Biochemist: The target is a helix-turn-helix domain-containing protein from Priestia: MTFEQMLKDALEEALAPIKRDIEELKSASSLSKYGPVLTVTELMDFLKIGRTKATELVSRPDFPVIRACGIKVPTHLLMEWIEQNTEWVQHNTKYFNQAVM

The starting antibody Fv is: VH: EVKLVESGGGLVKPGGSLKLSCAASGFTLSDYSMSWVRQTADKRLEWVASIDIGDFILYSGSVKGRFTISRDIARNILYLQMSSLRSEDTAMYYCARDNIFYRYFEYWGQGTLVTVSA VL: DVVVTQTPLSLPVSLGDQASISCRSSQSVLGIFGTNLLEWYLQKPGQSPKLLIYKASDRLSGVPDRFSGSGSGTDFTLKISRVEAEDLGVYYCFQRLQGSYTFGGGTKLEIK

A model of the two together, with the target as the first chain:
Amino acid sequence: MTFEQMLKDALEEALAPIKRDIEELKSASSLSKYGPVLTVTELMDFLKIGRTKATELVSRPDFPVIRACGIKVPTHLLMEWIEQNTEWVQHNTKYFNQAVM
Amino acid sequence: EVKLVESGGGLVKPGGSLKLSCAASGFTLSDYSMSWVRQTADKRLEWVASIDIGDFILYSGSVKGRFTISRDIARNILYLQMSSLRSEDTAMYYCARDNIFYRYFEYWGQGTLVTVSA
Amino acid sequence: DVVVTQTPLSLPVSLGDQASISCRSSQSVLGIFGTNLLEWYLQKPGQSPKLLIYKASDRLSGVPDRFSGSGSGTDFTLKISRVEAEDLGVYYCFQRLQGSYTFGGGTKLEIK
Repeated sequence: MTFEQMLKDALEEALAPIKRDIEELKSASSLSKYGPVLTVTELMDFLKIGRTKATELVSRPDFPVIRACGIKVPTHLLMEWIEQNTEWVQHNTKYFNQAVM
Repeated sequence: EVKLVESGGGLVKPGGSLKLSCAASGFTLSDYSMSWVRQTADKRLEWVASIDIGDFILYSGSVKGRFTISRDIARNILYLQMSSLRSEDTAMYYCARDNIFYRYFEYWGQGTLVTVSA
Repeated sequence: DVVVTQTPLSLPVSLGDQASISCRSSQSVLGIFGTNLLEWYLQKPGQSPKLLIYKASDRLSGVPDRFSGSGSGTDFTLKISRVEAEDLGVYYCFQRLQGSYTFGGGTKLEIK
């Protein structure tokens, strides 16, 4: 096993709890614990992130928000965003260790 | 009209440094995820680095610790600072912009050639 | 690291033939919500690569329906039902789920 492969294996191991937490998010969404849209507070609970992270996230042009009646996040579009941004979720949510910084 | 123009390539000795630029027009650079992708003479493509809208950065294992991706929002330019260059870094370097909703390389520049040779 | 293997490396065809290109990833590219994070690009001579297919099977707007992508997890196929001269070039698959995102080695589609 090369040195590079050893480092990659160690990173994979450090990210395993993060992948587990993503599966938990999928389960919660599948069970309709939240409605068809989320408030910012529900987004914080769903991703287990603080207000600073949530504010940054909803300000991104690529993040799915509805702004007509305050900030609302369509749940199905959020799932799609998470899947397209798995590395961000793994590094930026409160349940994940900051293994790569 | 979206346009990406890479520059800064050239001949450099092993162990040297080089800074690539990608001038973006037709869009605001900070609104999109951007990447560097390189192509070696044998036509193999290799993803090098990405920077997302929120400045979250990823590097390929082959360049991590040696290359730094960054951007100048005011000038609308993406950069790749390369150091500790090796012969295997010889390639055509493309910058690419993701589609905003689906992470795929929607627009590419024409590339800038980097040659690392003694 | 994820290894992405394309076969064949060279695919000679006559115009009008069907072409089939295989892409195999050493690790699954199936996302947690069921999307395969796999893309297909075509690079024509003298040009930069261009997207054909994303999410394994979704054609980019403007890509002819003779192109189709299929597969899931680790095994993927790009099919061209009737090859035209404009389809010649090098095809690459690309995985975007696993960190250190990875291109396949390429498949050159050329006239027999």

Structural biologist: Every structure and binding effect here, however plausible, is computed rather than measured.

Biochemist: Numbering each chain sequentially, what does light-chain G31T do?

Structural biologist: This CDR-L1 glycine only grazes target E83. Threonine is predicted to diminish binding sharply, so the starting design remains the incumbent. No reliable pose emerges; perhaps the loop needs glycine's small size or backbone freedom.

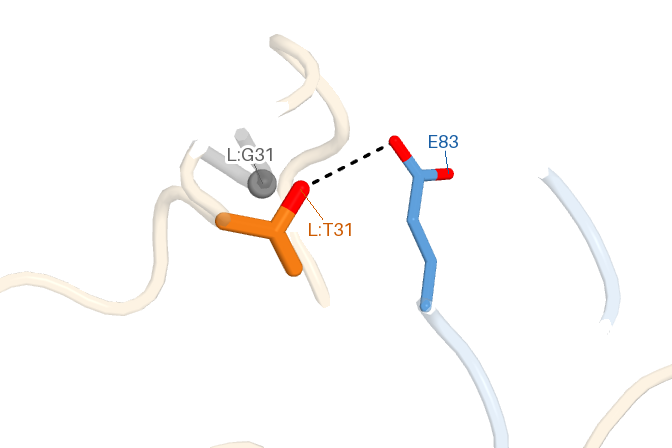
Light-chain G31T near target E83, with the old side chain gray, the new one orange and target residues blue. Dashes in these pictures mark polar contacts in a single prediction; the discussion ignores those that don't recur across predictions.

Biochemist: What about heavy-chain I53P?

Structural biologist: In CDR-H2, the isoleucine rests against target loop residues R60, P61 and D62. Proline is predicted to boost binding greatly, and this mutant becomes the incumbent. It keeps the R60 and D62 contacts, while heavy-chain Y102 now meets target Q84 and light-chain L97 meets target T86. The ring may hold CDR-H2 in a shape that seats both chains better.

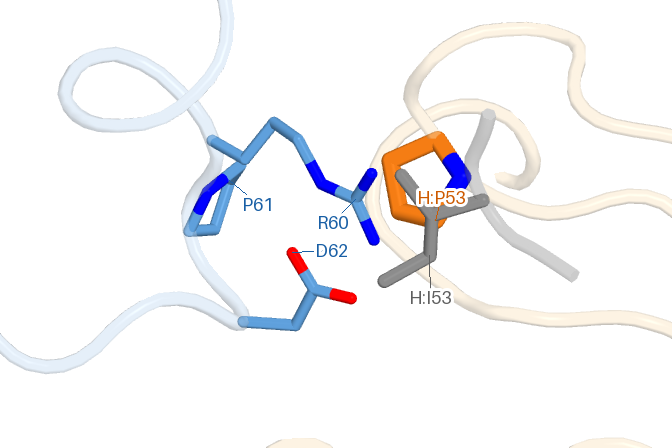
Heavy-chain I53P beside target R60, P61 and D62.

Biochemist: And light-chain F33H?

Structural biologist: This CDR-L1 phenylalanine lies against target S27, M79, I82 and E83, its backbone hydrogen-bonding to E83. The change is predicted to diminish binding severely. Histidine retains the M79 and E83 contacts but loses S27 and I82, and the pose shifts. A smaller, more polar ring probably covers this partly hydrophobic patch poorly.

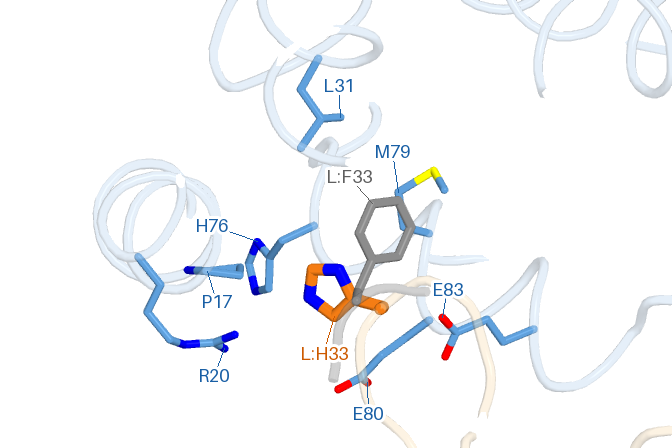
Light-chain F33H with target residues including H76, M79, E80 and E83.

Biochemist: How does heavy-chain D31W fare?

Structural biologist: The aspartate, in CDR-H1, touches target P61. Tryptophan is predicted to diminish binding. It still reaches only P61, while light-chain F33 gains target S29, and light-chain L97 and Y101 leave target T86 and E87. The extra bulk seems to find no useful surface.

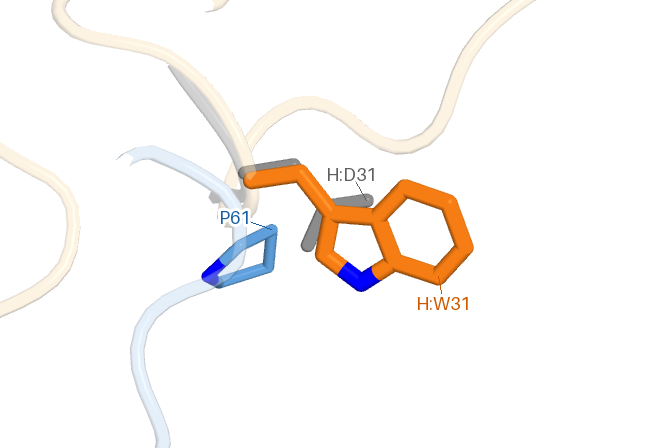
Heavy-chain D31W next to target P61.

Biochemist: What happens with heavy-chain F101W?

Structural biologist: This CDR-H3 phenylalanine contacts target D62. Predicted binding is essentially unchanged, so the incumbent stays. Tryptophan sits against target P64 instead and hydrogen-bonds through its backbone to target Q84, which heavy-chain Y102 no longer touches. The gains and losses may cancel.

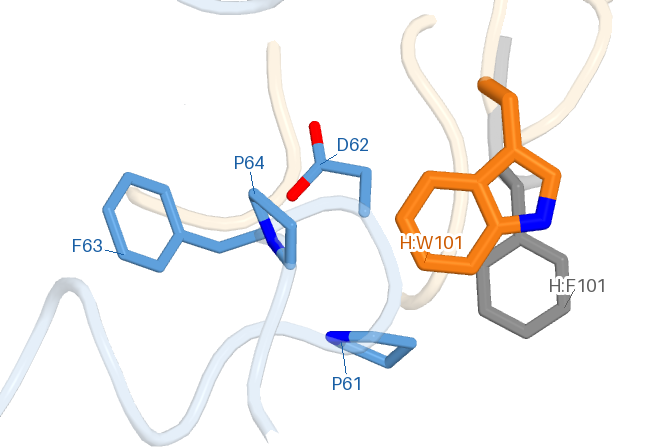
Heavy-chain F101W with target P61, D62, F63 and P64.

Biochemist: And heavy-chain D52G?

Structural biologist: The CDR-H2 aspartate forms a salt bridge with target R60. Glycine is predicted to diminish binding greatly, and the complex cannot be modelled with confidence. Removing R60's charge partner is the likely cause, though glycine could also loosen the loop.

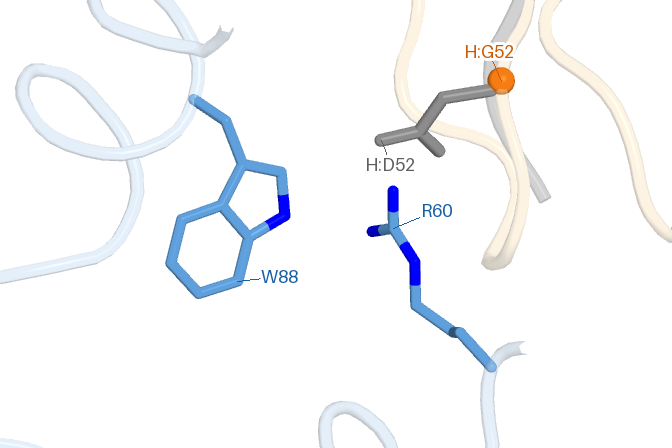
Heavy-chain D52G laid onto the incumbent's pose, with target R60 and W88.

Biochemist: What does heavy-chain L58N do?

Structural biologist: This CDR-H2 leucine leans on target E87. The swap is predicted to diminish binding. Asparagine still touches E87, but contacts rearrange elsewhere: light-chain Q98 replaces L97 at target T86, and heavy-chain D52 loses its salt bridge to target R60. Leucine may help position the loop for that bridge.

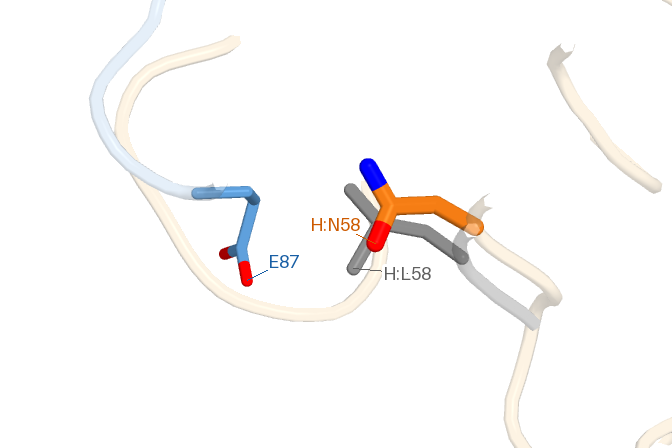
Heavy-chain L58N beside target E87.

Biochemist: How about light-chain T35H?

Structural biologist: From CDR-L1, threonine hydrogen-bonds to target E83 through backbone and side chain. Histidine is predicted to diminish binding. It preserves that bonding and adds packing against E83, but heavy-chain Y102 and light-chain L97 and Y101 lose their contacts with target Q84, T86 and E87. The larger ring may nudge the neighboring loops away.

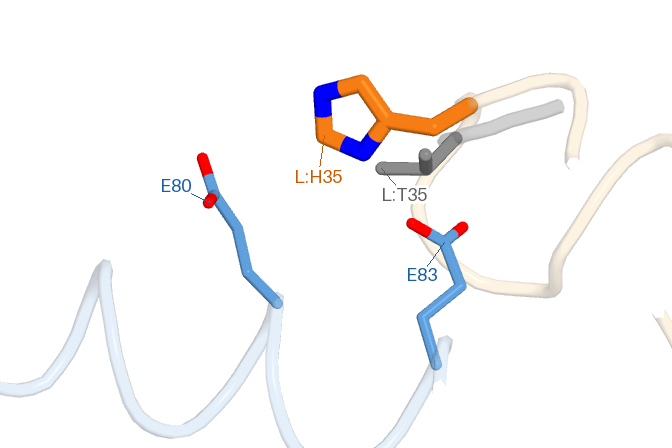
Light-chain T35H with target E80 and E83.

Biochemist: And heavy-chain S30D?

Structural biologist: This CDR-H1 serine makes no consistent contact with the target. The change is predicted to diminish binding. Aspartate makes none either, and although heavy-chain Y102 leaves target Q84, that also happens in the neutral heavy-chain F101W mutant. The contacts don't explain this result.

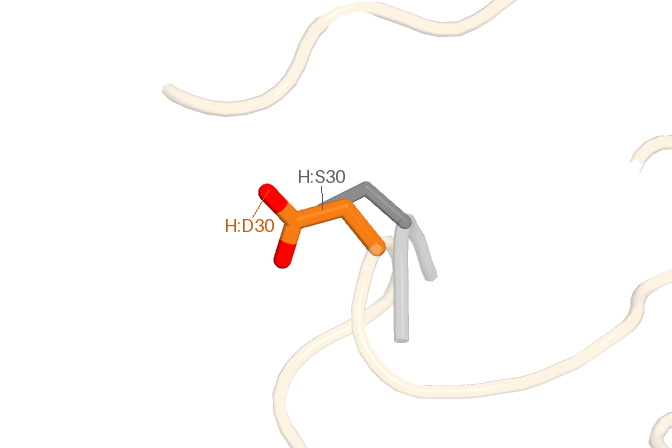
Heavy-chain S30D, with no target residue close enough to draw.

Biochemist: What comes of heavy-chain I100L?

Structural biologist: The CDR-H3 isoleucine sits against target P61 and D62. Leucine leaves predicted binding about level and is not kept. It touches the same residues, as suits a similar side chain. Heavy-chain Y102 and light-chain L97 lose their target contacts at no evident cost.

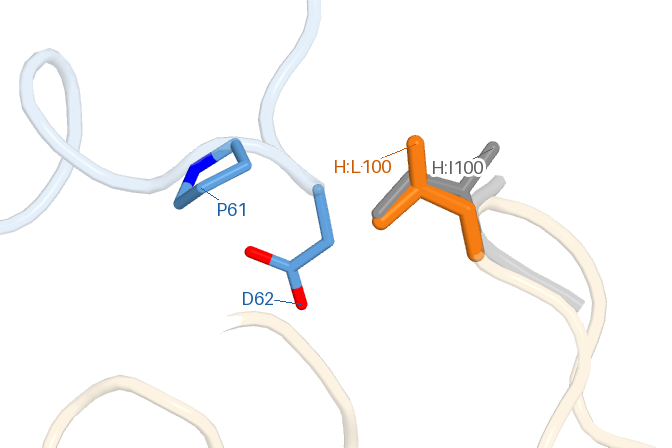
Heavy-chain I100L beside target P61 and D62.

Biochemist: How does heavy-chain F56I compare?

Structural biologist: This CDR-H2 ring covers E87, W88 and H91 on a target helix. Isoleucine is predicted to diminish binding. It reaches the same residues, though light-chain contacts with target T86 and E87 drop away. A branched side chain probably fits W88 and H91 less well than a flat aromatic one.

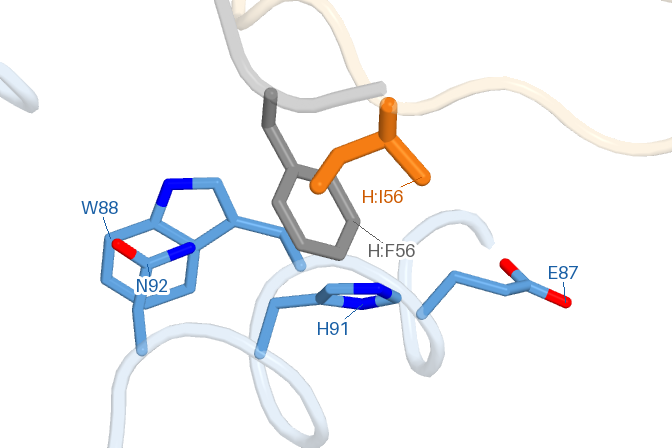
Heavy-chain F56I with target E87, W88, H91 and N92.

Biochemist: What about light-chain I32P?

Structural biologist: The CDR-L1 isoleucine touches target F96, and its backbone hydrogen-bonds to target E83. Proline is predicted to boost binding, so it joins heavy-chain P53 in the incumbent. Lacking an amide hydrogen, it gives up that bond but nestles against E83 and F96, while light-chain L97 gains a backbone hydrogen bond to target T86. A stiffer loop may outweigh the loss.

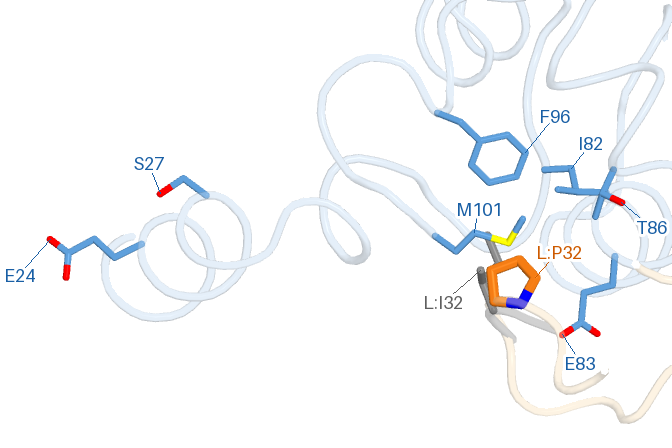
Light-chain I32P with target residues including I82, E83, T86 and F96.

Biochemist: And heavy-chain R103Y?

Structural biologist: This CDR-H3 arginine forms a salt bridge with target D62 and hydrogen bonds with Q84 and N85, while lying near the target's similarly charged R60. Tyrosine is predicted to diminish binding drastically, with no dependable pose. Losing that polar network presumably costs more than relieving any repulsion gains.

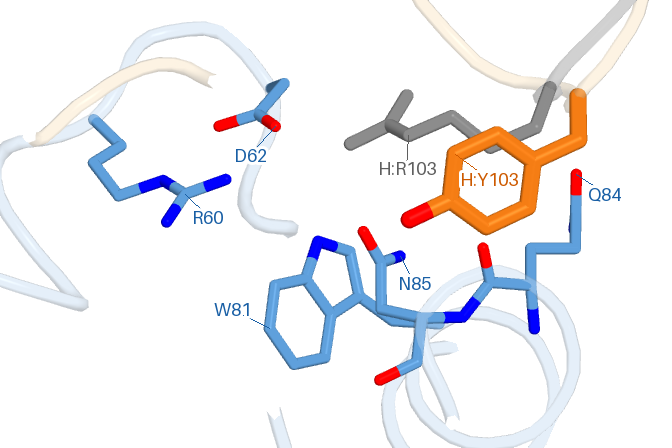
Heavy-chain R103Y laid onto the incumbent's pose, with target R60, D62, W81, Q84 and N85.

Biochemist: What does heavy-chain I100R do?

Structural biologist: The CDR-H3 isoleucine still rests on target P61 and D62. Binding is predicted to hold about steady, and the incumbent stands. Arginine makes the same contacts, with no salt bridge to D62. Since leucine is also tolerated, a stretch of aliphatic side chain may suffice here.

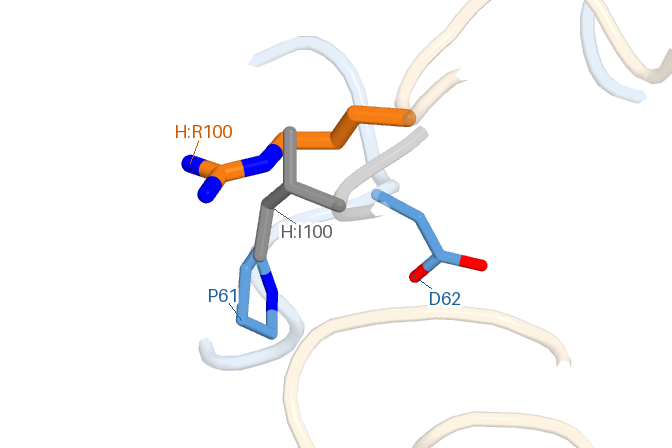
Heavy-chain I100R beside target P61 and D62.

Biochemist: How about heavy-chain P53D?

Structural biologist: The CDR-H2 proline lies against target R60 and D62. Aspartate is predicted to diminish binding steeply, and no trustworthy pose results. It removes proline's constraint and may crowd negative charge near target D62 and heavy-chain D52, a problem the original isoleucine would not have.

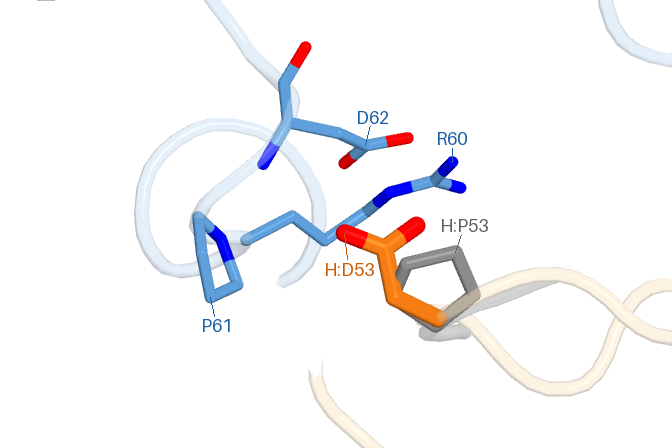
Heavy-chain P53D laid onto the incumbent's pose, with target R60, P61 and D62.

Biochemist: Which design comes out best overall?

Structural biologist: Heavy-chain I53P + light-chain I32P, which is predicted to boost binding greatly over the start, with an interface modelled at moderate confidence: VH: EVKLVESGGGLVKPGGSLKLSCAASGFTLSDYSMSWVRQTADKRLEWVASIDPGDFILYSGSVKGRFTISRDIARNILYLQMSSLRSEDTAMYYCARDNIFYRYFEYWGQGTLVTVSA VL: DVVVTQTPLSLPVSLGDQASISCRSSQSVLGPFGTNLLEWYLQKPGQSPKLLIYKASDRLSGVPDRFSGSGSGTDFTLKISRVEAEDLGVYYCFQRLQGSYTFGGGTKLEIK

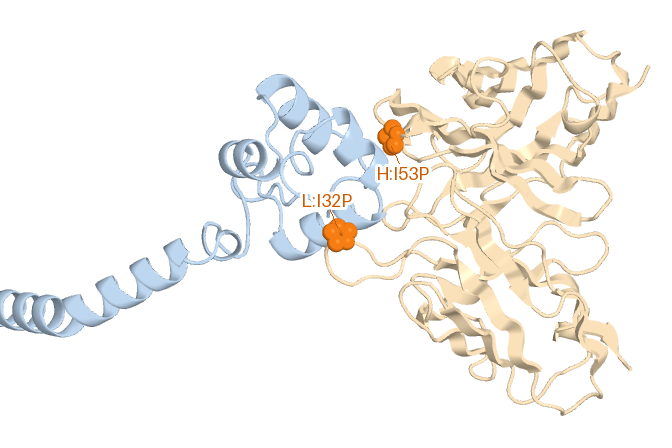
The final complex, with the target pale blue, the binder pale orange and the changed side chains as orange spheres.

Biochemist: So what does this target want from a binder?

Structural biologist: At the target's R60–D62 loop, the predictions favor complementary charges: heavy-chain D52 for R60, and heavy-chain R103 for D62, with its further bonds to target Q84 and N85. On the helices they favor phenylalanines, heavy-chain F56 against target W88 and H91, and light-chain F33 against target M79 and I82. Hydrophobic heavy-chain L58 suits the spot beside target E87, while the CDR-L1 backbone and compact light-chain T35 hydrogen-bond to target E83.

They also favor proline at heavy-chain 53 and light-chain 32, and glycine at light-chain 31, probably for loop shape. Heavy-chain 100 tolerates leucine or arginine, and 101 tryptophan, without gain. They argue against removing the charge partners, trading those hydrophobic contacts for smaller or more polar ones, adding bulk at heavy-chain 31 or light-chain 31 or 35, and placing aspartate at heavy-chain 30 or 53.